# Tuning a nanobody against a four-helix bundle

The target is a four-helix bundle protein from Gemmatimonadota, possibly one domain of a larger chain: MHPFRKLAVWEKAHELTVRVHRATEGTAMHRSPGLSSQLRRSVAAIPTNIAEGTGHSSQAQFNRFLEISLASASEADYQLLLAKDLELISAKEYAQLEARLSEVRAMLLGLRKRVLERADAAKRSARKSQKT

The starting binder is a 123-residue nanobody: QVQLQESGGGLVQPGGSLRLSCAASGDFLSVHVVGWYRQAPGHQRELVAVKSTNGFILYTESVKGRFTISRDNARKMVYLQMNSLKPEDTAVYYCNAILYDIGLDTWRRIDYWGQGTQVTVSS

Structure prediction before any mutation:
């Protein structure tokens, strides 16, 4: 069972990861192999942590992995901007990748909001049960 | 909020050294990336060095091996050690900090800049 494959945010993050790998294969990126390596790791961490989060039964644990995915998206945002500003990827490729990353961030925020709401509801139910 | 103030600039001869300091105030510990940029007269502002909290460091090619960026969280300081200075290093140097503000419904990249300190390398 691969429950994370049913999440649209995972699919979009996976597609972004593949596109970043392709965009960083060019000869210009050979001038900054450290940046290329960091950017590839940062984008791959997004879908990886979504997938890890779905393997846990509690919403609080799921939220912790979603926060790691959001932090990874912030690292990727900066590393992608650096790649553009150092002319290691084209302005056209940057615009396409940045738009995809922005979509993934928005979907992650929406998912995290729902997960936090479910975690809060479970916490309220636990307190109520202890009163009886 | 983060506020940045550079110091340590000045006049130096070729081959000399300077250490630039950047004093931070406010929520410096939440800053994700620190950096130094420079702008010479008639040129666009350019990257000199960046350092992220995950340990990633990058220098522009012209300063590799001569400049070292560092961050001191306890003192809320960012430094740029500049050795073997050349006339082409003459510029106003700016401290930069980047924070990602992630709220419940929002994601923002926030850039903070200092006012700059002049470095002049001349014989």
């Amino acid at each position: 069972m691969h429950p994370f494959r049913k999440l649209a945010v995972w699919e979009k993050a996976h597609e972004l990861t593949v596109r970043v790998h392709r965009a960083t294969e060019g000869t210009a990126m050979h001038r900054s192999p450290g940046l290329s390596s960091q950017l590839r790791r940062s984008v791959a961490a997004i879908p990886t942590n979504i997938a890890e989060g779905t393997g846990h039964s509690s919403q609080a644990q799921f939220n912790r992995f979603l926060e790691i995915s959001l932090a990874s998206a912030s690292e990727a945002d900066y590393q992608l901007l650096l790649a553009k500003d150092l002319e290691l990827i084209s302005a056209k490729e940057y615009a396409q990748l940045e738009a995809r990353l922005s979509e993934v961030r928005a979907m992650l925020l929406g998912l995290r909001k729902r997960v936090l709401e479910r975690a809060d509801a479970a916490k309220r139910s636990a307190r109520k049960s202890q009163k009886t | 909020q983060v506020q940045l103030q550079e110091s340590g600039g000045g006049l130096v001869q070729p081959g000399g050294s300077l250490r630039l300091s950047c004093a931070a105030s406010g929520d410096f510990l939440s800053v994700h990336v620190v950096g130094w940029y420079r702008q010479a007269p008639g040129h666009q502002r350019e990257l000199v060095a960046v350092k992220s909290t995950n340990g990633f460091i990058l220098y522009t090619e012209s300063v590799k091996g001569r400049f070292t960026i560092s961050r001191d969280n306890a003192r809320k300081m960012v430094y740029l050690q500049m050795n073997s200075l050349k006339p082409e290093d003459t510029a106003v140097y700016y401290c930069n900090a980047i924070l990602y503000d992630i709220g419940l419904d929002t994601w923002r990249r926030i850039d903070y800049w200092g006012q700059g300190t002049q470095v002049t390398v001349s014989s």

Residues are numbered sequentially along each chain, not by an antibody scheme. Every structure and binding outcome here is computed, and nothing has been measured.

The site lies almost entirely on helices. At the start, binder Val33, Val50, Ile98 and Tyr100 gather around target Tyr78. In the nanobody's second binding loop, CDR2, Phe56 and Leu58 rest against target Leu35. CDR3 meets a more charged surface, where binder Tyr100, Trp107 and Arg109 converge on target Asp77, and binder Asp105 pairs with target Lys113.

Each variant is built from, and compared with, the best design so far.

## D105Y

Q: Does D105Y strengthen or weaken the predicted complex?

A: It weakens it, so the starting design stays. In CDR3, a salt bridge to target Lys113 gives way to tyrosine packing against that lysine. Binder Leu104 loses its own contact with Lys113, although binder Leu47 and Val50 gain packing on target Leu82. The bulky ring may be displacing its neighbour.

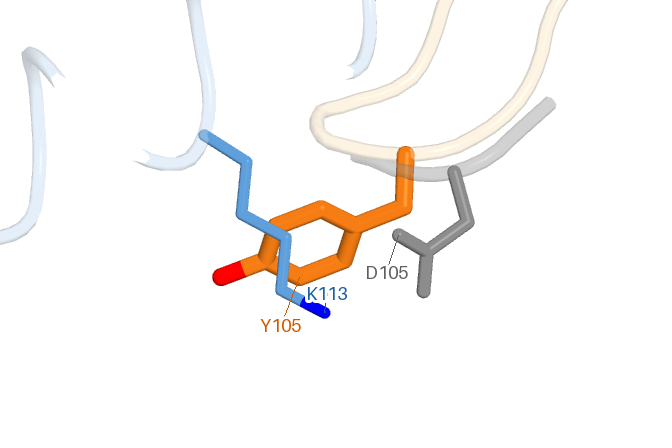
D105Y beside target Lys113, with the old side chain gray, the new one orange and target residues blue. Each close-up shows one of several predicted models, with close polar atoms joined by dashes; the text follows the consensus of the predictions, so the two can differ.

## N54Q

Q: Is N54Q predicted to bind better than, worse than or the same as the best design so far?

A: Better, and it is carried forward. In CDR2, Asn54 hydrogen-bonds to target Gln38, whereas Gln54 bonds to the backbone of target Ala71 and lies against Glu75. Binder Ser52 gains a hydrogen bond to that glutamate, and binder Phe56 adds packing on target Gln79 and Leu82. Glutamine's extra reach probably helps the whole loop settle.

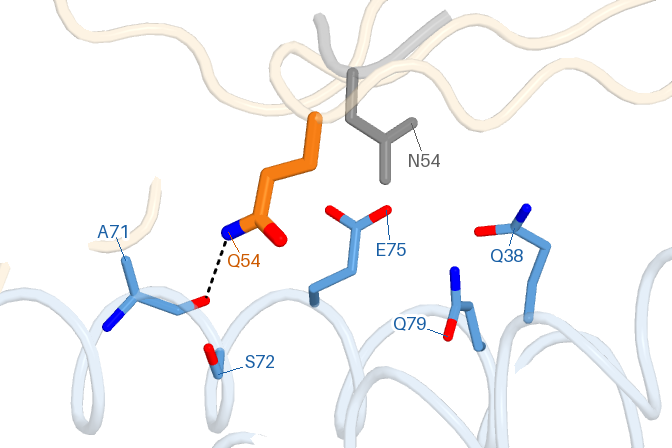
N54Q among target Gln38, Ala71, Glu75 and Gln79.

## F56R

Q: Is F56R expected to be affinity-enhancing, affinity-reducing or neutral?

A: Affinity-reducing, so Phe56 stays. Its ring spans target Leu35, Gln38, Tyr78, Gln79 and Leu82. Of these, arginine keeps only Gln38. It adds a hydrogen bond to target Ser42 and a salt bridge to Glu75, but sits near the like charge of target Arg41. The new polar contacts apparently cannot repay the lost packing.

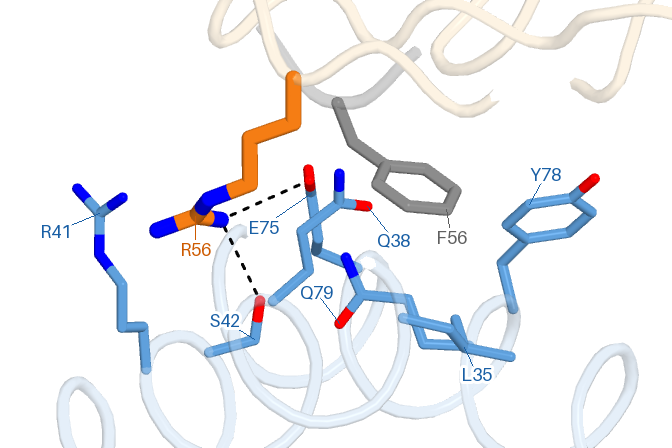
F56R with target Leu35, Gln38, Arg41, Ser42, Glu75 and Tyr78.

## V33I

Q: Does V33I make the modelled complex stronger or weaker?

A: Neither, and Val33 remains. Both side chains pack from CDR1 against target Tyr78. Elsewhere, binder Tyr37 gains a hydrogen bond to that tyrosine while binder Leu58 slips off target Leu82. There seems to be room for the extra carbon, but no net benefit.

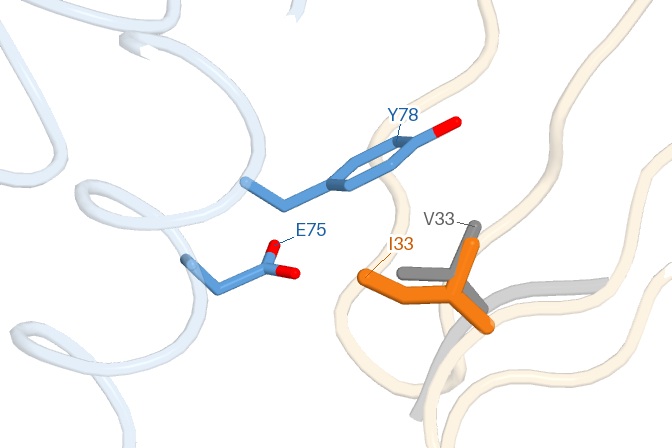
V33I next to target Glu75 and Tyr78.

## L99I/W107Y

Q: Is predicted binding better, worse or the same with L99I/W107Y?

A: Far worse, and neither substitution is kept. Binder position 99 has no stable target contact in either form. Trp107 packs against target Ser74 and Arg105, while Tyr107 keeps the arginine contact and hydrogen-bonds to the serine. Binder Phe56 also loses target Gln79, and binder Leu104 loses target Lys113. The smaller ring is a plausible cause, but Ile99 could also reshape CDR3.

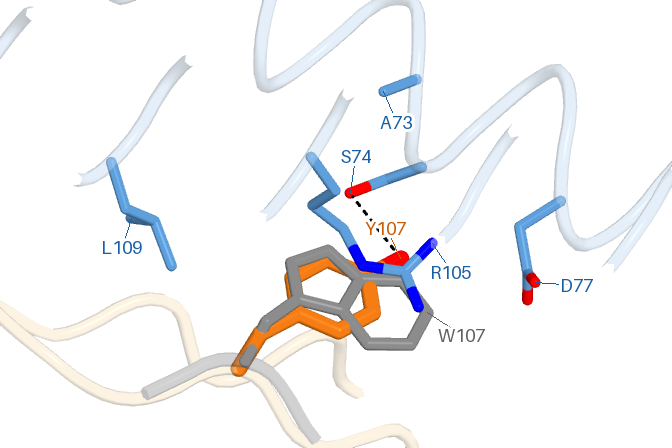
W107Y with target Ser74, Asp77, Arg105 and Leu109.

## S52G/Q54E

Q: Would you class S52G/Q54E as enhancing, reducing or neutral for predicted affinity?

A: Reducing, so the pair is dropped. Gly52 cannot make serine's hydrogen bond to target Glu75 and only grazes Tyr78. Glu54 loses glutamine's hold on target Ala71 and Glu75. Nearby packing shifts, and binder Thr53 picks up a bond to Glu75. Repulsion between the glutamates, the missing hydroxyl or a looser loop could each contribute.

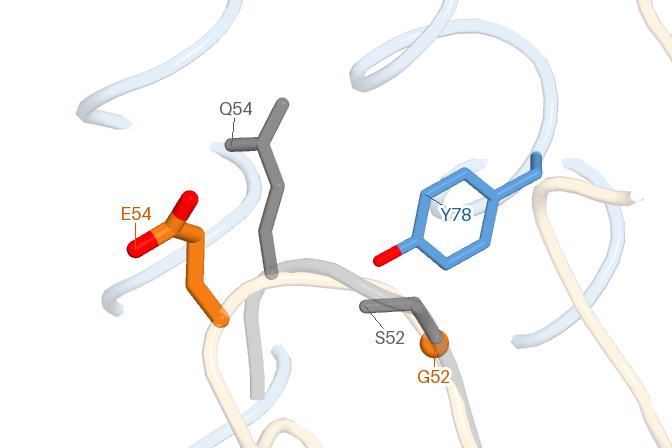
S52G/Q54E near target Tyr78, with the old binder laid onto the new pose.

## R109I

Q: Is R109I predicted to strengthen or weaken the complex?

A: It weakens it greatly, so Arg109 stays. This CDR3 arginine forms a salt bridge with target Asp77, which a short, uncharged isoleucine cannot replace. That loss is a likely cause, though the variant cannot be placed reliably enough to read its contacts.

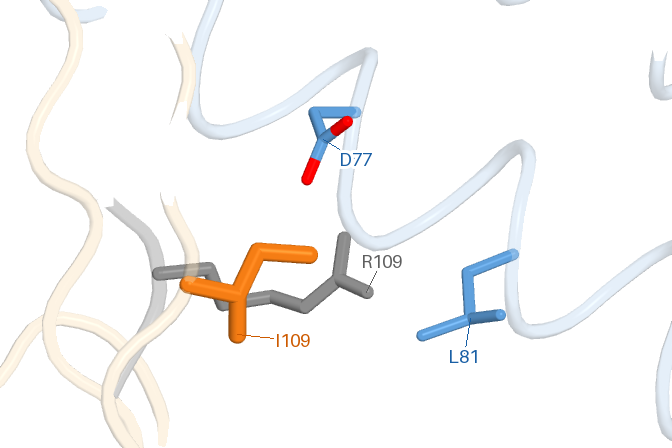
R109I laid onto the earlier design's pose, beside target Asp77 and Leu81.

## G103S

Q: Should we expect G103S to bind better, worse or the same?

A: About the same, and Gly103 is retained. Either residue hydrogen-bonds to target Arg112 through the CDR3 backbone, which may be why adding a small side chain matters little.

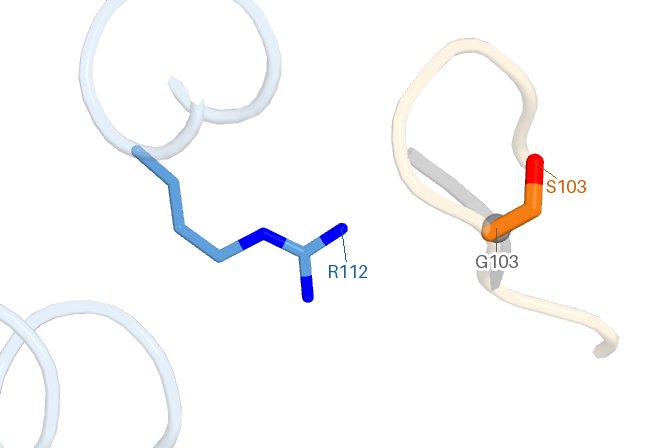
G103S alongside target Arg112.

## Q54N/W107T

Q: Is Q54N/W107T computed to be affinity-enhancing, affinity-reducing or neutral?

A: Strongly affinity-reducing, and it is discarded. No dependable binding arrangement emerges. Q54N undoes the earlier gain at target Ala71 and Glu75, while W107T removes the broad ring lying against target Ser74 and Arg105. Both plausibly hurt, but their shares cannot be separated.

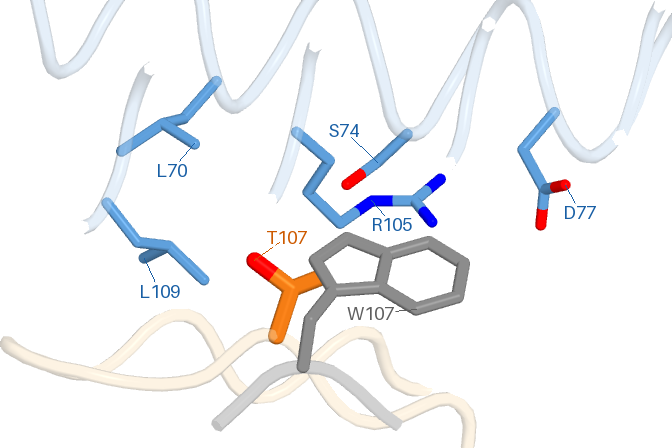
W107T among target Leu70, Ser74, Asp77, Arg105 and Leu109.

## I98V

Q: Does I98V strengthen or weaken the modelled complex?

A: It strengthens it, and joins N54Q in the best design so far. Both isoleucine and valine pack from CDR3 against target Tyr78, so the contacts do not explain the gain. The smaller side chain may simply fit more comfortably beside the ring.

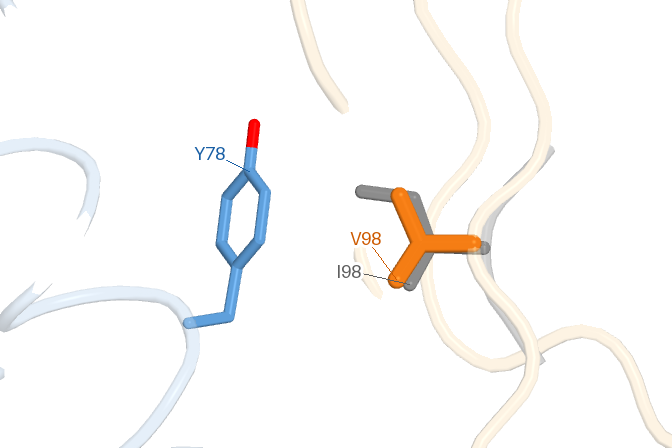
I98V beside target Tyr78.

## V33E/D105F

Q: Is V33E/D105F better, worse or the same for predicted binding?

A: Far worse, and neither substitution survives. The nanobody's placement becomes uncertain. V33E puts a charge where valine packs against target Tyr78, and D105F replaces the partner of target Lys113 with an aromatic ring. Burying a charge is usually costly, and the ring recalls D105Y, so either could be responsible.

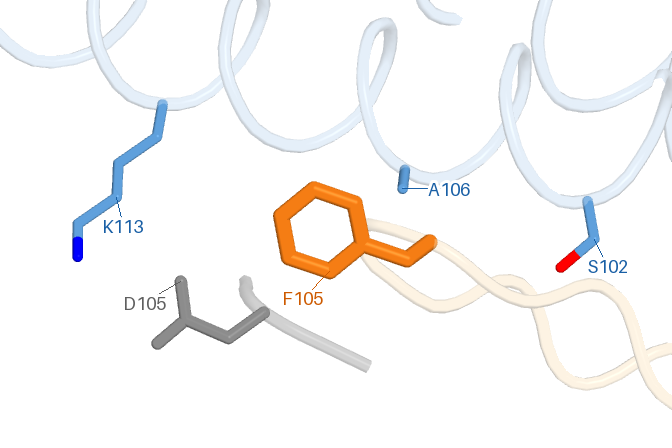
D105F laid onto the earlier design's pose, with target Ser102, Ala106 and Lys113.

## S52R/R109Y

Q: How would you classify S52R/R109Y for predicted affinity: enhancing, reducing or neutral?

A: Sharply reducing, so it is set aside. Its contacts cannot be modelled with confidence. Arginine may be too large where binder Ser52 bonds to target Glu75, and Tyr109 cannot form the salt bridge to target Asp77. The result echoes R109I, without isolating either substitution.

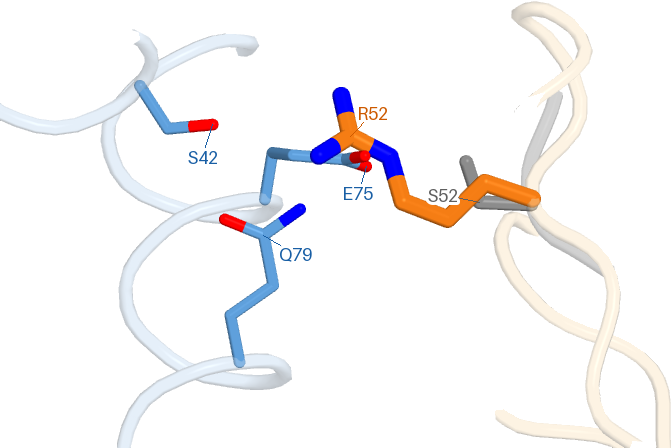
S52R laid onto the earlier design's pose, near target Ser42, Glu75 and Gln79.

## D105T

Q: Is the predicted complex stronger or weaker with D105T?

A: Neither, so the best design so far is unchanged. Threonine gives up the salt bridge and only brushes target Leu109 and Lys113. The bridge therefore looks dispensable, suggesting that D105Y suffers from its bulk more than from the lost charge.

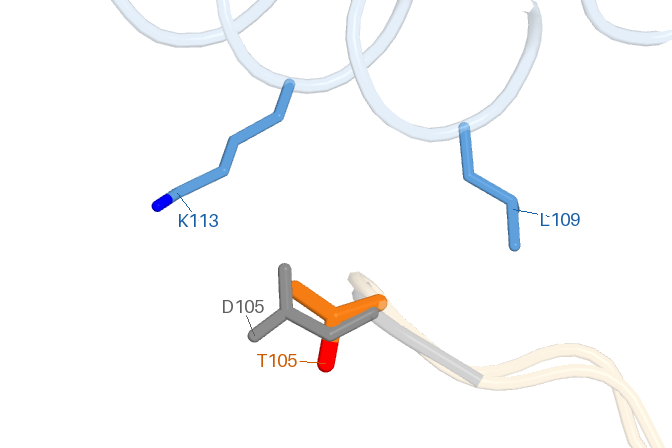
D105T with target Leu109 and Lys113.

## L104I/W107Y

Q: Does L104I/W107Y come out better, worse or the same in modelled binding?

A: Far worse, and the pair is rejected. Leu104 only skims target Leu109, Arg112 and Leu116 here, whereas Ile104 packs against target Lys113. Tyr107 keeps tryptophan's hydrogen bond to target Ser74 and its packing on Arg105, but no longer rests on Asp77. Binder Phe56 loses target Tyr78, and binder Tyr100 loses its bond to the target's Ser74 backbone. Suspicion falls on W107Y again, though it is never tested alone.

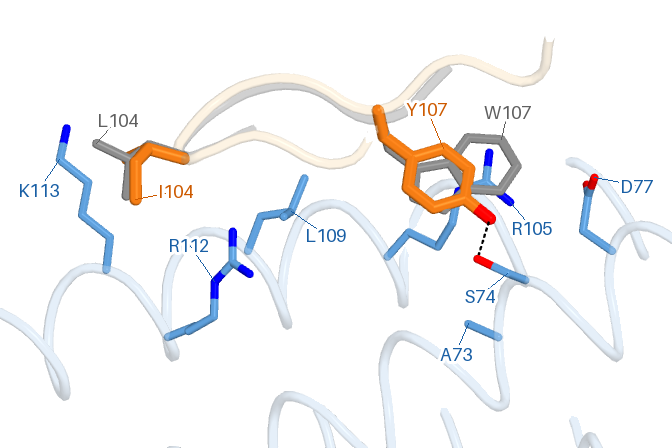
L104I/W107Y among target Ser74, Asp77, Arg105, Leu109, Arg112 and Lys113.

## T53N/D105T

Q: Is T53N/D105T predicted to be affinity-enhancing, affinity-reducing or neutral?

A: Affinity-enhancing, and both substitutions are kept. Binder position 53 makes no lasting target contact before or after, and Thr105 again trades the salt bridge for glancing contact with target Leu109 and Lys113. Binder His32 gains packing on target Ser74. Since D105T alone is neutral, Asn53 probably helps indirectly, by itself or together with Thr105.

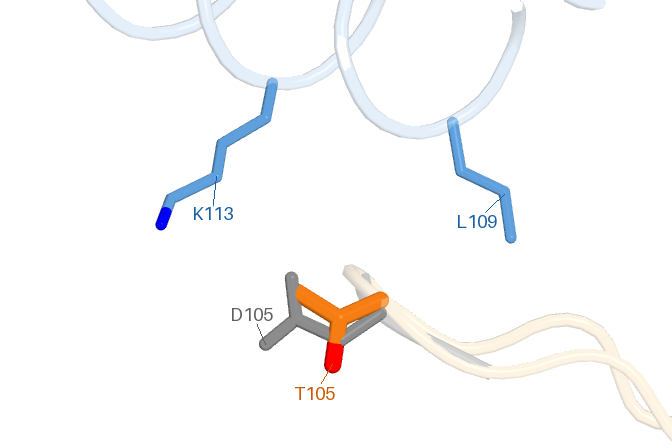
The D105T substitution of T53N/D105T, beside target Leu109 and Lys113.

## T53N/N54Q/I98V/D105T together

The best design overall is: QVQLQESGGGLVQPGGSLRLSCAASGDFLSVHVVGWYRQAPGHQRELVAVKSNQGFILYTESVKGRFTISRDNARKMVYLQMNSLKPEDTAVYYCNAVLYDIGLTTWRRIDYWGQGTQVTVSS

It is predicted to bind far better than the starting nanobody, and its interface is modelled with confidence.

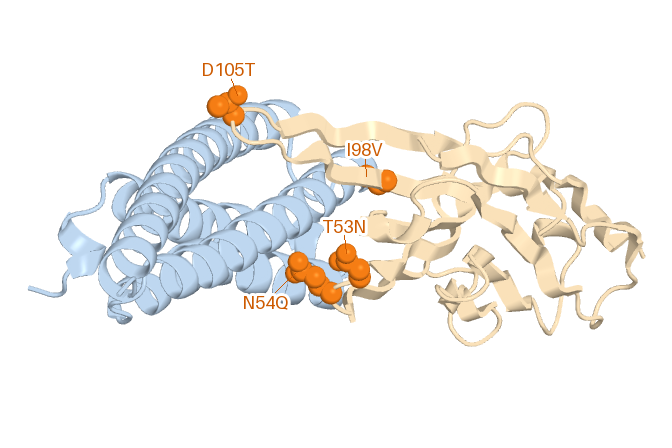
The whole final complex, with the target pale blue, the binder pale orange and the side chains of T53N/N54Q/I98V/D105T as orange spheres.

## What this target wants

Around target Tyr78, the predictions favor compact hydrophobic side chains at binder positions 33, 50 and 98. Valine beats isoleucine at 98, while either serves at 33. Binder Phe56 and Leu58 extend this packing toward target Leu82.

Near target Glu75, they favor uncharged hydrogen-bonding residues: a small Ser52, and a Gln54 long enough to reach the target's Ala71 backbone. Binder His32 also engages Glu75, and Asn53 is favored alongside Thr105 despite having no steady contact.

At target Asp77, they favor the binder's positive Arg109 with aromatic Tyr100 and Trp107, although the case for tryptophan rests on paired substitutions. The CDR3 tip is more forgiving, accepting serine at 103 and threonine at 105.

The predictions argue against arginine at binder position 56, an aromatic ring at 105 and losing the charge at 109. On the weaker evidence of paired substitutions, they also discourage a smaller residue at 107, glutamate at 33 or 54, and glycine or arginine at 52.